# Design review: an antibody Fv against a Flavobacteriaceae peptidylprolyl isomerase

The target is a peptidylprolyl isomerase from Flavobacteriaceae, possibly a single domain of it. The site is mostly helical, mixing exposed aliphatic side chains with lysines and a cluster of glutamates.

Target sequence: MKKIITLCVFAFALVLGTQTMNGQTMVEINQAAFTKTQELKKIIKFDAETEEEVYLVYQAYESKMYNVNQSIANGDVISDEDKQKVESMLFKRFKKIFTEEQYELYLTTNNSISDDQ

Starting Fv: VH: DVQLQESGPSLVKPSQTLSLTCSVTGDSVTDDYWSWIRKFPGNRLEYMGFVNDVGFTKYNPSLKSRISITRDTSKNQYYLDLNSVTTEDTATYYCANYFGYYWGQGTLVTVSA VL: DIVLTQSPATLSVTPGNSVSLSCRASQSVDTILHWYQQKSHESPRLLIKYASKLESGIPSRFSGSGSGTDFTLSINSVETEDFGMYFCQQRYRGIATFGGGTKLEIK

The predicted pose of the binder on its target:
Amino acid sequence: MKKIITLCVFAFALVLGTQTMNGQTMVEINQAAFTKTQELKKIIKFDAETEEEVYLVYQAYESKMYNVNQSIANGDVISDEDKQKVESMLFKRFKKIFTEEQYELYLTTNNSISDDQ
Amino acid sequence: DVQLQESGPSLVKPSQTLSLTCSVTGDSVTDDYWSWIRKFPGNRLEYMGFVNDVGFTKYNPSLKSRISITRDTSKNQYYLDLNSVTTEDTATYYCANYFGYYWGQGTLVTVSA
Amino acid sequence: DIVLTQSPATLSVTPGNSVSLSCRASQSVDTILHWYQQKSHESPRLLIKYASKLESGIPSRFSGSGSGTDFTLSINSVETEDFGMYFCQQRYRGIATFGGGTKLEIK
């Protein structure tokens, strides 16, 4: 988890955002991930194994977004490339997790994909 | 043995609302995403929008001030309402599931005075 | 909106010959590109899904290829039942869109 990727991202731009995550912050991240998973489950029908994988994807996403938001709040500049990398992670991981039909439903119903009209 | 059947008027006057029903048999309306597509004279197809199993809708932006797609799970039906029609809305209207596996036979709706 | 441009608009062919139909997208649609056949007075029928996957019950003389912006539907040894309209459809981004169609007719 905290290998080369953690060193590259947090050593450069997100130092303050990676200092610590207390137990309350972890609870909030897990709750956001669970909420997003349950909302997605209402739109895309998937089994319990897929649901667990979706939760893990959202947990990783929420953790990364927490660190991004902390860096912005502390006055750091986050590059557009780094933001795009975090956002693109959802599509790449869900494409591997979902069937083609489930992934297509994800694309068409998720307004946070950005290029939707 | 999923079957879709469009029903509604074949003639509508300009400025009125075009209302169509799609009846679904052999599947539940709550188990799929349900679409309306229309084919204009000259063989141009236009995707109008869909409704899903929790009532989420997405509409063609060119229609979004005029279109409504709704469903009634107790009747296993879904509906198209298109407001303020003009002669340019004359087309054959199809109901279909989102993925295009199942289509109704189509119903021609003519908009004329 | 993503514009799909189909060419040619009309394709005349003698049964037994093979043909290819083109669909080009104004921007990438990945592989979320589907092909439909519509014969006169019939509803559209799904032939190829996700660029290259043959739908159940469709004859193997139909095949699809491509990704991104350039897609091809191929019919090996056209039969008399294949004449009609062919449409591509994308469902990758925004609202779904169809191409303008290719009419396949007897030469």
């Amino acid at each position: 988890m905290k290998k080369i990727i953690t060193l590259c991202v947090f050593a450069f731009a997100l130092v303050l955002g990676t200092q610590t995550m207390n137990g309350q912050t972890m609870v909030e991240i897990n709750q956001a991930a669970f909420t997003k998973t349950q909302e997605l489950k209402k739109i895309i029908k998937f089994d319990a194994e897929t649901e667990e994988e979706v939760y893990l994807v959202y947990q990783a996403y929420e953790s990364k977004m927490y660190n991004v938001n902390q860096s912005i709040a502390n006055g750091d500049v986050i590059s557009d490339e780094d933001k795009q990398k975090v956002e693109s992670m959802l599509f790449k991981r869900f494409k591997k997790i979902f069937t083609e039909e489930q992934y297509e439903l994800y694309l068409t119903t998720n307004n946070s994909i950005s290029d939707d009209q | 043995d999923v079957q879709l059947q469009e029903s509604g008027p074949s003639l509508v006057k300009p400025s009125q609302t075009l209302s169509l029903t799609c009846s679904v048999t052999g599947d539940s309306v709550t188990d799929d995403y349900w679409s309306w597509i229309r084919k204009f004279p000259g063989n141009r197809l236009e995707y109008m929008g869909f409704v899903n199993d929790v009532g989420f809708t997405k509409y063609n932006p060119s229609l979004k001030s005029r279109i409504s797609i709704t469903r009634d799970t107790s009747k296993n039906q879904y509906y198209l309402d298109l407001n303020s029609v003009t002669t340019e809305d004359t087309a054959t209207y199809y109901c279909a599931n989102y993925f295009g596996y199942y289509w109704g036979q189509g119903t021609l709706v003519t908009v004329s005075a | 909106d993503i514009v799909l441009t189909q060419s040619p608009a009309t394709l005349s062919v003698t049964p037994g010959n093979s043909v290819s139909l083109s669909c080009r997208a104004s921007q990438s649609v990945d592989t979320i590109l589907h092909w439909y056949q519509q014969k006169s007075h019939e509803s559209p029928r799904l032939l190829i899904k996700y660029a290259s996957k043959l739908e159940s019950g469709i004859p193997s003389r139909f095949s699809g290829s491509g990704s991104g912006t350039d897609f091809t539907l191929s019919i090996n040894s056209v039969e008399t039942e294949d004449f009609g309209m062919y449409f591509c459809q994308q469902r990758y981004r925004g609202i779904a869109t169809f191409g303008g169609g290719t009419k396949l007719e007897i030469k």

Every structure and binding outcome here is computed, and none is measured. Numbering runs sequentially along each chain, without an antibody scheme. Binder residues are marked VH or VL, and unmarked numbered residues belong to the target. Each step modifies the incumbent, the best design so far, and is compared with it.

## The VH loops and the centre of the site

Step 1 changes VH aspartate 31 to serine in CDR-H1, where the aspartate has no lasting target contact. Introducing serine is predicted to raise binding, and the variant becomes the incumbent. Serine makes no steady contact either, but VH Tyr98 gains a hydrogen bond to Glu104 and VL Arg93 settles against Leu107. Any benefit seems indirect, perhaps from shedding negative charge near an acidic surface.

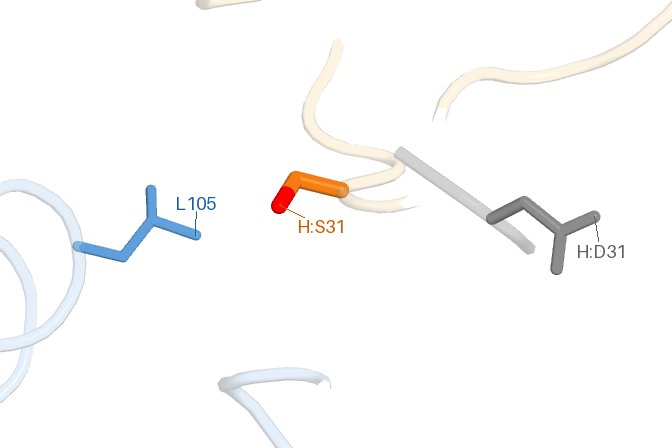
VH aspartate 31 (gray) to serine (orange) with target Leu105 (blue), the old binder overlaid on the new pose. Each close-up shows one of several predicted models, with close polar atoms joined by dashes; only those that persist from model to model count as bonds in the text.

Step 2 changes VH aspartate 53, which forms a salt bridge from CDR-H2 to Lys45, to tryptophan. This variant is modelled to bind less tightly than the incumbent and is dropped. Tryptophan hydrogen-bonds to the Lys42 backbone and lies along Lys42 through Lys45, while VH Tyr98 loses its hydrogen bonds to Glu104 and Thr108. The bulky ring may disturb the fit elsewhere.

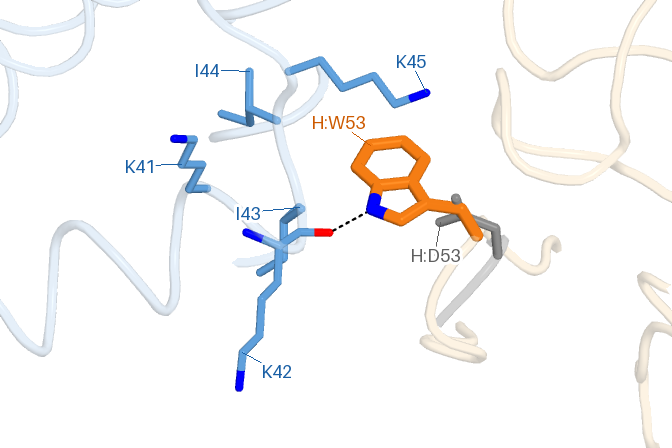
VH aspartate 53 to tryptophan, with target Lys41 through Lys45.

Step 3 changes VH phenylalanine 56, a CDR-H2 residue resting on Thr109, to valine. The replacement is predicted to be roughly binding-neutral, so the incumbent stays. Valine finds no steady partner, the pose shifts, and Glu104 trades contact with VH Tyr98 for VH Phe99. The original packing on Thr109 appears dispensable.

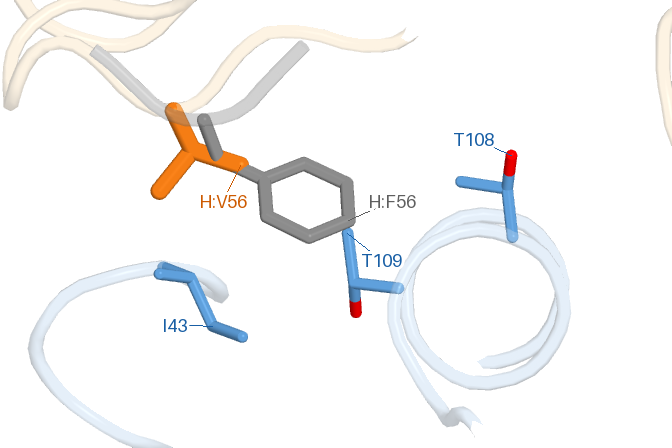
VH phenylalanine 56 to valine, with target Ile43, Thr108 and Thr109.

Step 4 combines VH asparagine 52 to tyrosine, VH tyrosine 98 to asparagine and VL arginine 91 to aspartate. VH Asn52 grazes Ile43. VH Tyr98, in CDR-H3, covers Leu105 and hydrogen-bonds to Glu104 and Thr108, while VL Arg91, in CDR-L3, forms a salt bridge with Glu104. The predicted grip is greatly loosened, and the set is discarded. No reliable pose emerges. Losing the ring and facing Glu104 with an acid are both plausible causes, but neither is isolated.

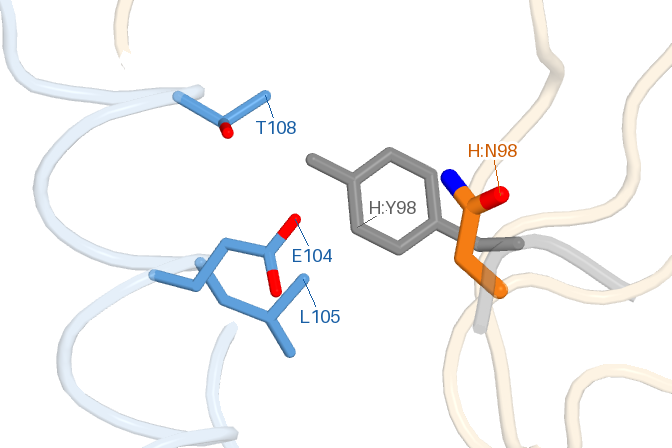
VH tyrosine 98 to asparagine, overlaid on the earlier pose, with target Glu104, Leu105 and Thr108.

Step 5 changes VH aspartate 53, the partner of Lys45, to asparagine. With this replacement the modelled complex strengthens, giving a new incumbent. Asparagine gives up the salt bridge, hydrogen-bonds to the Lys42 backbone and sits against Ile43. Tryptophan reaches that backbone too, so the advantage probably lies in doing so with a compact side chain.

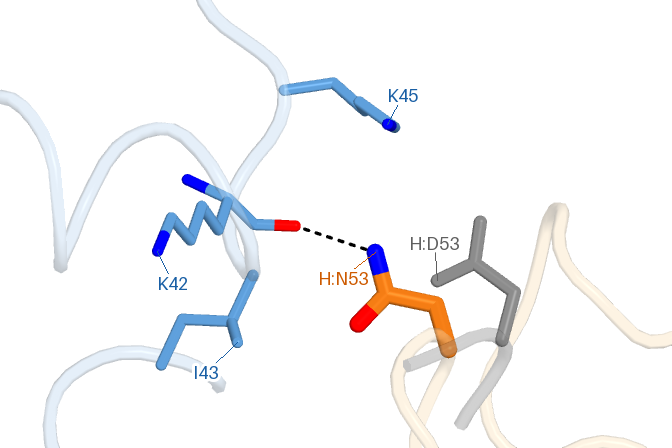
VH aspartate 53 to asparagine, with target Lys42, Ile43 and Lys45.

## CDR-H1, CDR-L1 and CDR-L3

Step 6 changes VH tyrosine 33 to isoleucine. This CDR-H1 tyrosine hydrogen-bonds to the Ile43 backbone and leans on Leu105. Predicted binding goes down sharply, and tyrosine stays. Isoleucine still touches Leu105 but loses the link to Ile43, and VH Tyr98 loses its Leu105 packing and Glu104 hydrogen bond. A branched side chain probably cannot fill the space of a long, flat ring.

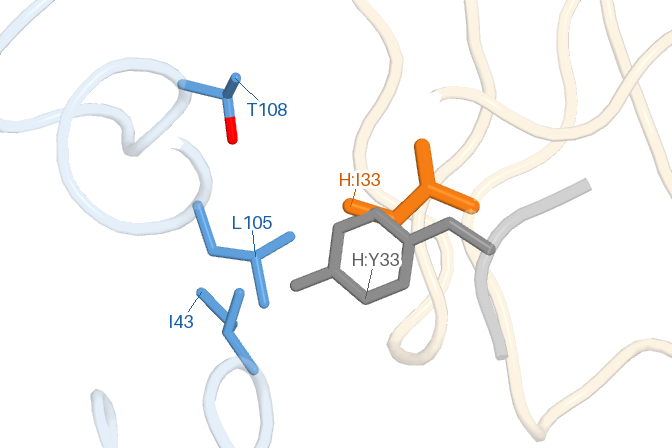
VH tyrosine 33 to isoleucine, with target Ile43, Leu105 and Thr108.

Step 7 changes VL tyrosine 92, which meets Leu107 from CDR-L3, to phenylalanine. Introducing it is expected to leave binding intact, and the incumbent is retained. Phenylalanine keeps the same contact, suggesting that the hydroxyl adds little.

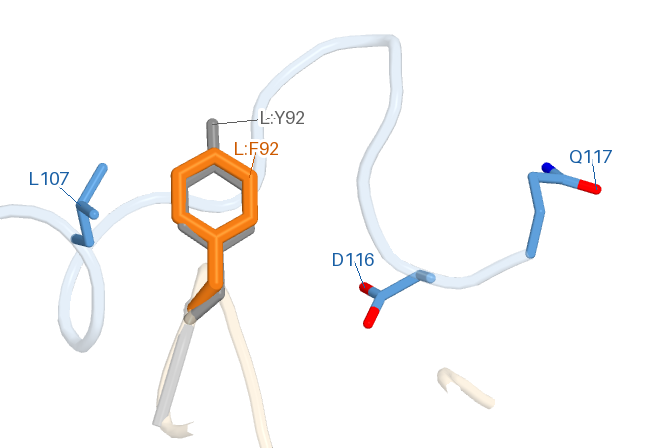
VL tyrosine 92 to phenylalanine, with target Leu107, Asp116 and Gln117.

Step 8 combines VH tyrosine 33 to serine, VL serine 28 to valine and VL arginine 93 to isoleucine. The tyrosine spans Ile43 and Leu105, VL Ser28 has no steady partner, and the arginine now touches Ile113. The variant is predicted to bind far less tightly and is dropped. VH Ser33 only brushes Leu105, VL Val28 stays free, and VL Ile93 keeps the Ile113 contact. Step 6 makes the missing ring the likeliest cause, though the others may contribute.

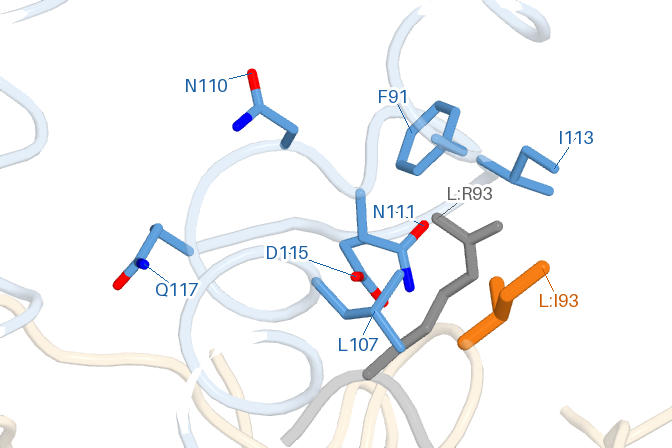
VL arginine 93 to isoleucine, with target residues including Leu107, Ile113 and Asp115.

Step 9 pairs VL serine 28 to arginine with VL arginine 91 to glutamate. The serine is unengaged, while VL Arg91 pairs with Glu104. Together they are a large predicted loss for binding, and neither is kept. The pose cannot be placed with confidence. As in step 4, repulsion from Glu104 is a reasonable but unisolated explanation.

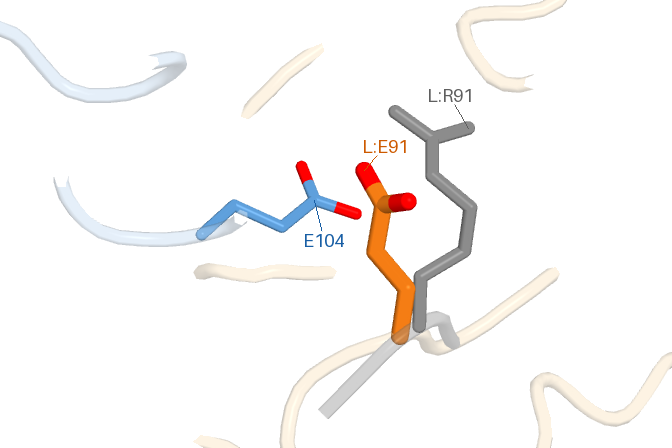
VL arginine 91 to glutamate, overlaid on the earlier pose, with target Glu104.

## The rim of the interface

Step 10 changes VL serine 28, still without a partner in CDR-L1, to histidine. The modelled grip stays about as it was, and the incumbent stands. Histidine also makes no lasting contact, consistent with a position outside the working interface.

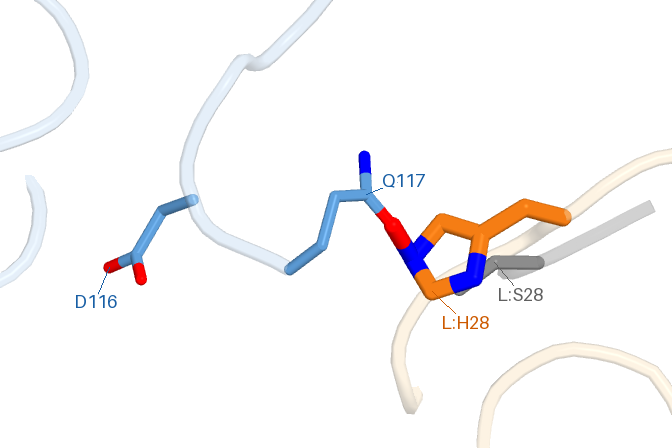
VL serine 28 to histidine, with target Asp116 and Gln117.

Step 11 pairs VH tyrosine 101 to asparagine with VL aspartate 30 to tryptophan. The CDR-H3 tyrosine touches and hydrogen-bonds to Glu101, and the CDR-L1 aspartate forms a salt bridge with Lys95. The complex is computed to hold much as before, and the pair is not adopted. VH Asn101 loses contact, but VL Trp30 lies across Lys95, Glu100 and Tyr103, and VL Thr31 gains a hydrogen bond to Glu100. Gains and losses may cancel.

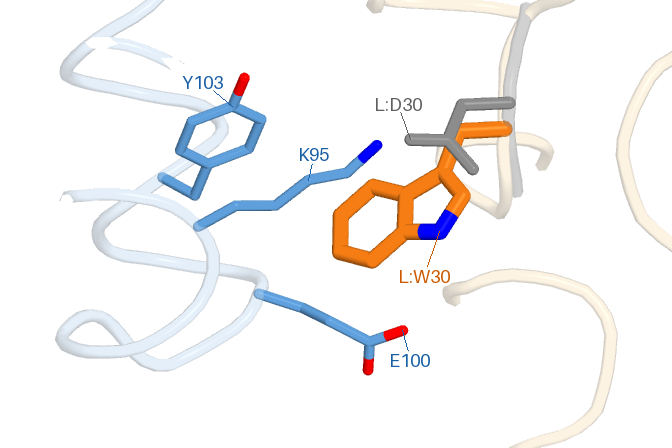
VL aspartate 30 to tryptophan, with target Lys95, Glu100 and Tyr103.

Step 12 pairs VH valine 54 to glycine with VL isoleucine 32 to asparagine. The old side chains rest on Ile43 and Glu104, respectively. Predicted binding stays put, as does the incumbent. The pose is different, however, with VH Gly54 skimming Lys64 and VL Asn32 hydrogen-bonding to Glu52. The tie therefore says little about what the original contacts are worth.

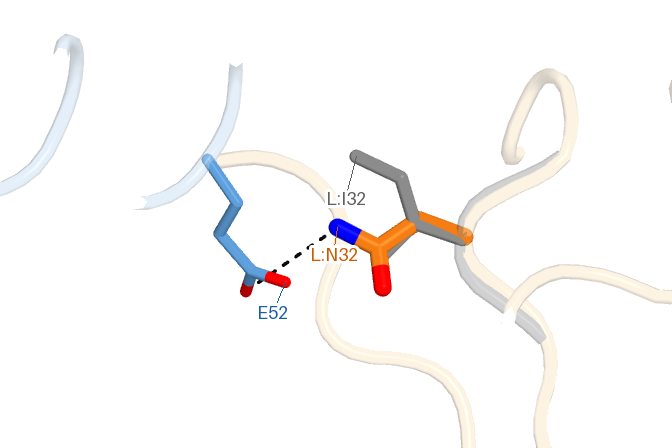
VL isoleucine 32 to asparagine with target Glu52, the old binder overlaid on the new pose.

## CDR-L3 and the neighbouring VH loops

Step 13 pairs VH aspartate 32 to asparagine with VL arginine 93 to lysine. The aspartate has no steady contact, and the arginine lies against Ile113. Introducing both is predicted to raise binding, and they pass into the incumbent. Their own contacts are unchanged, while VH Phe99 and VL Tyr50 close on Glu104 as VH Tyr98 leaves it. These contacts do not clearly explain the gain, and neither replacement can claim it alone.

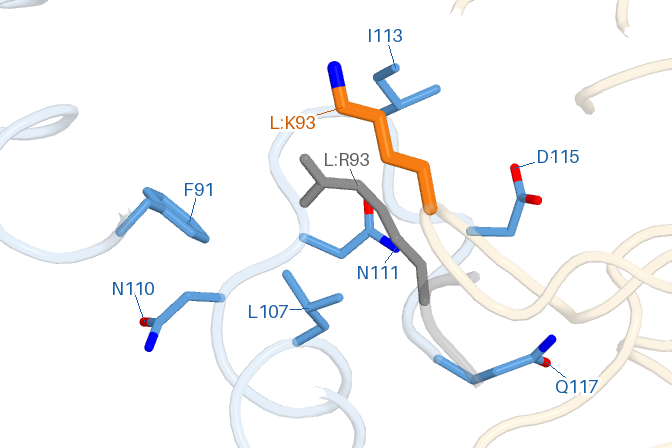
VL arginine 93 to lysine, with target residues including Leu107, Ile113 and Asp115.

Step 14 changes VL glycine 94, in glancing contact with Ser114 and Asp115, to leucine. This variant is modelled to bind far less tightly, so glycine stays. Leucine presses on Thr108, Thr109 and Ser112, and its backbone hydrogen-bonds to Ser112. The pose shifts, separating VH Phe50 from Thr108 and VH Asn53 from Lys42 and Ile43. The added bulk probably levers the binder out of place, though lost backbone flexibility may also matter.

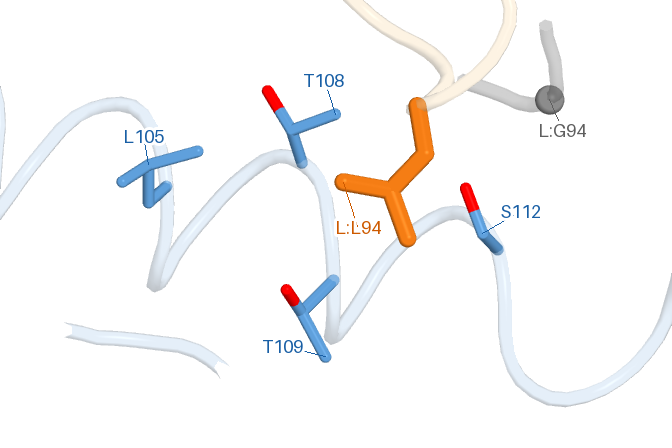
VL glycine 94 to leucine with target Thr108, Thr109 and Ser112, the old binder overlaid on the new pose.

Step 15 combines VH tyrosine 33 to leucine, VH lysine 58 to isoleucine and VL lysine 93 to glycine. The tyrosine links Ile43 and Leu105, VH Lys58 hydrogen-bonds to the Thr108 backbone, and VL Lys93 touches Ile113. The combination is a large predicted loss for binding and is set aside. There is no dependable pose to inspect. Removing the ring again is suspect, but either lysine could matter too.

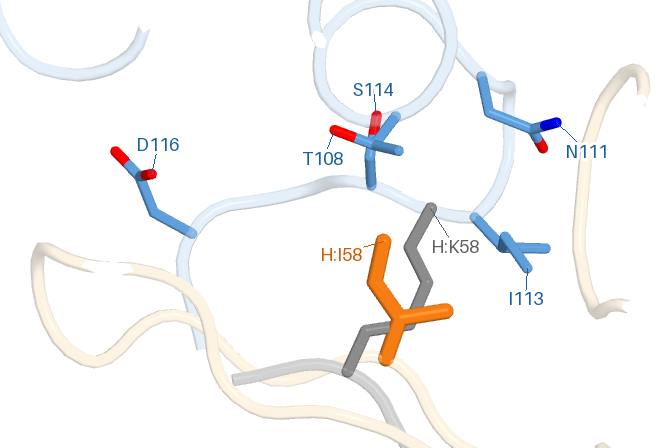
VH lysine 58 to isoleucine, with target residues including Thr108, Asn111 and Ile113.

Step 16 combines VH tyrosine 33 to phenylalanine, VH phenylalanine 56 to arginine and VL arginine 91 to lysine. The tyrosine still links Ile43 and Leu105, VH Phe56 now has no steady contact, and VL Arg91 pairs with Glu104. The predicted grip tightens, making this the incumbent. VH Phe33 nestles against Ile43, Leu105 and Thr108, while VH Asn53 takes over hydrogen bonding to the Ile43 backbone. VH Arg56 forms a salt bridge with Glu39, and VL Lys91 touches Glu104 without one. Credit cannot be divided, but the tyrosine hydroxyl appears dispensable here.

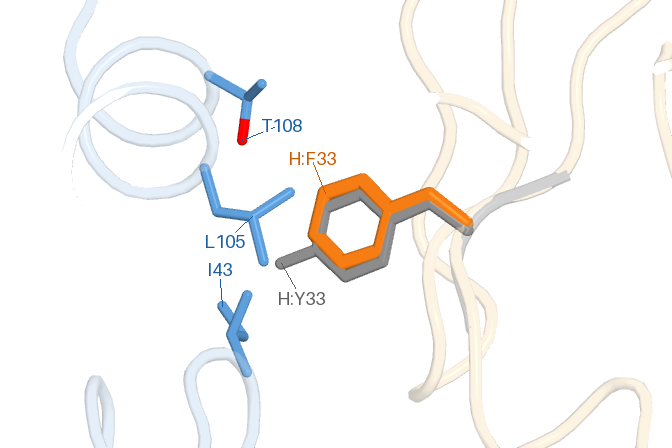
VH tyrosine 33 to phenylalanine, with target Ile43, Leu105 and Thr108.

Step 17 changes VL lysine 91, lying against Glu104, back to arginine. The modelled complex stays about as strong, so lysine is retained. Arginine restores the Glu104 salt bridge, but VL His34 loses its hydrogen bond to Glu104 and VH Arg56 its bridge to Glu39. Either cation seems to serve, which points to the VH replacements for the previous gain.

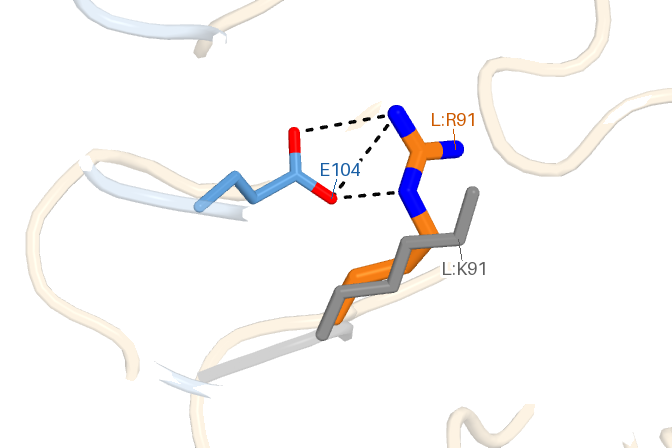
VL lysine 91 to arginine, with target Glu104.

## The whole interface

The best design is that of step 16, predicted to bind far better than the start and with a confidently modelled interface. It carries VH Ser31, VH Asn32, VH Phe33, VH Asn53, VH Arg56, VL Lys91 and VL Lys93.

Final Fv: VH: DVQLQESGPSLVKPSQTLSLTCSVTGDSVTSNFWSWIRKFPGNRLEYMGFVNNVGRTKYNPSLKSRISITRDTSKNQYYLDLNSVTTEDTATYYCANYFGYYWGQGTLVTVSA VL: DIVLTQSPATLSVTPGNSVSLSCRASQSVDTILHWYQQKSHESPRLLIKYASKLESGIPSRFSGSGSGTDFTLSINSVETEDFGMYFCQQKYKGIATFGGGTKLEIK

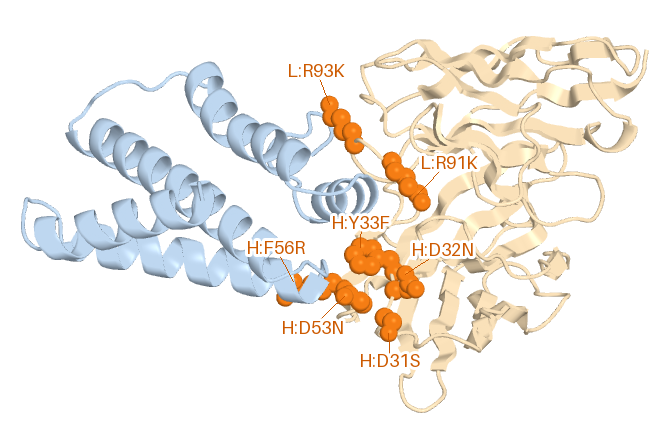
The final complex, with the target pale blue, the binder pale orange and side chains that differ from the start as orange spheres.

The predictions favor an aromatic centre over Glu104, Leu105 and Thr108. The evidence is strongest for a ring at VH 33, while the case for VH Phe50, VH Tyr98 and VH Phe99 rests mainly on contacts. Near the Lys42 and Ile43 backbone, they favor a compact hydrogen-bond donor at VH 53. The target's glutamates appear to suit positive partners: lysine or arginine at VL 91 for Glu104, VL Lys53 for Glu100 and possibly VH Arg56 for Glu39. Serine is preferred to aspartate at VH 31, and glycine to leucine at VL 94.

VL 28 tolerates histidine and VL 92 tolerates phenylalanine. The predictions argue against small or aliphatic residues at VH 33, bulk at VH 53 or VL 94 and, from combined replacements only, an acid at VL 91.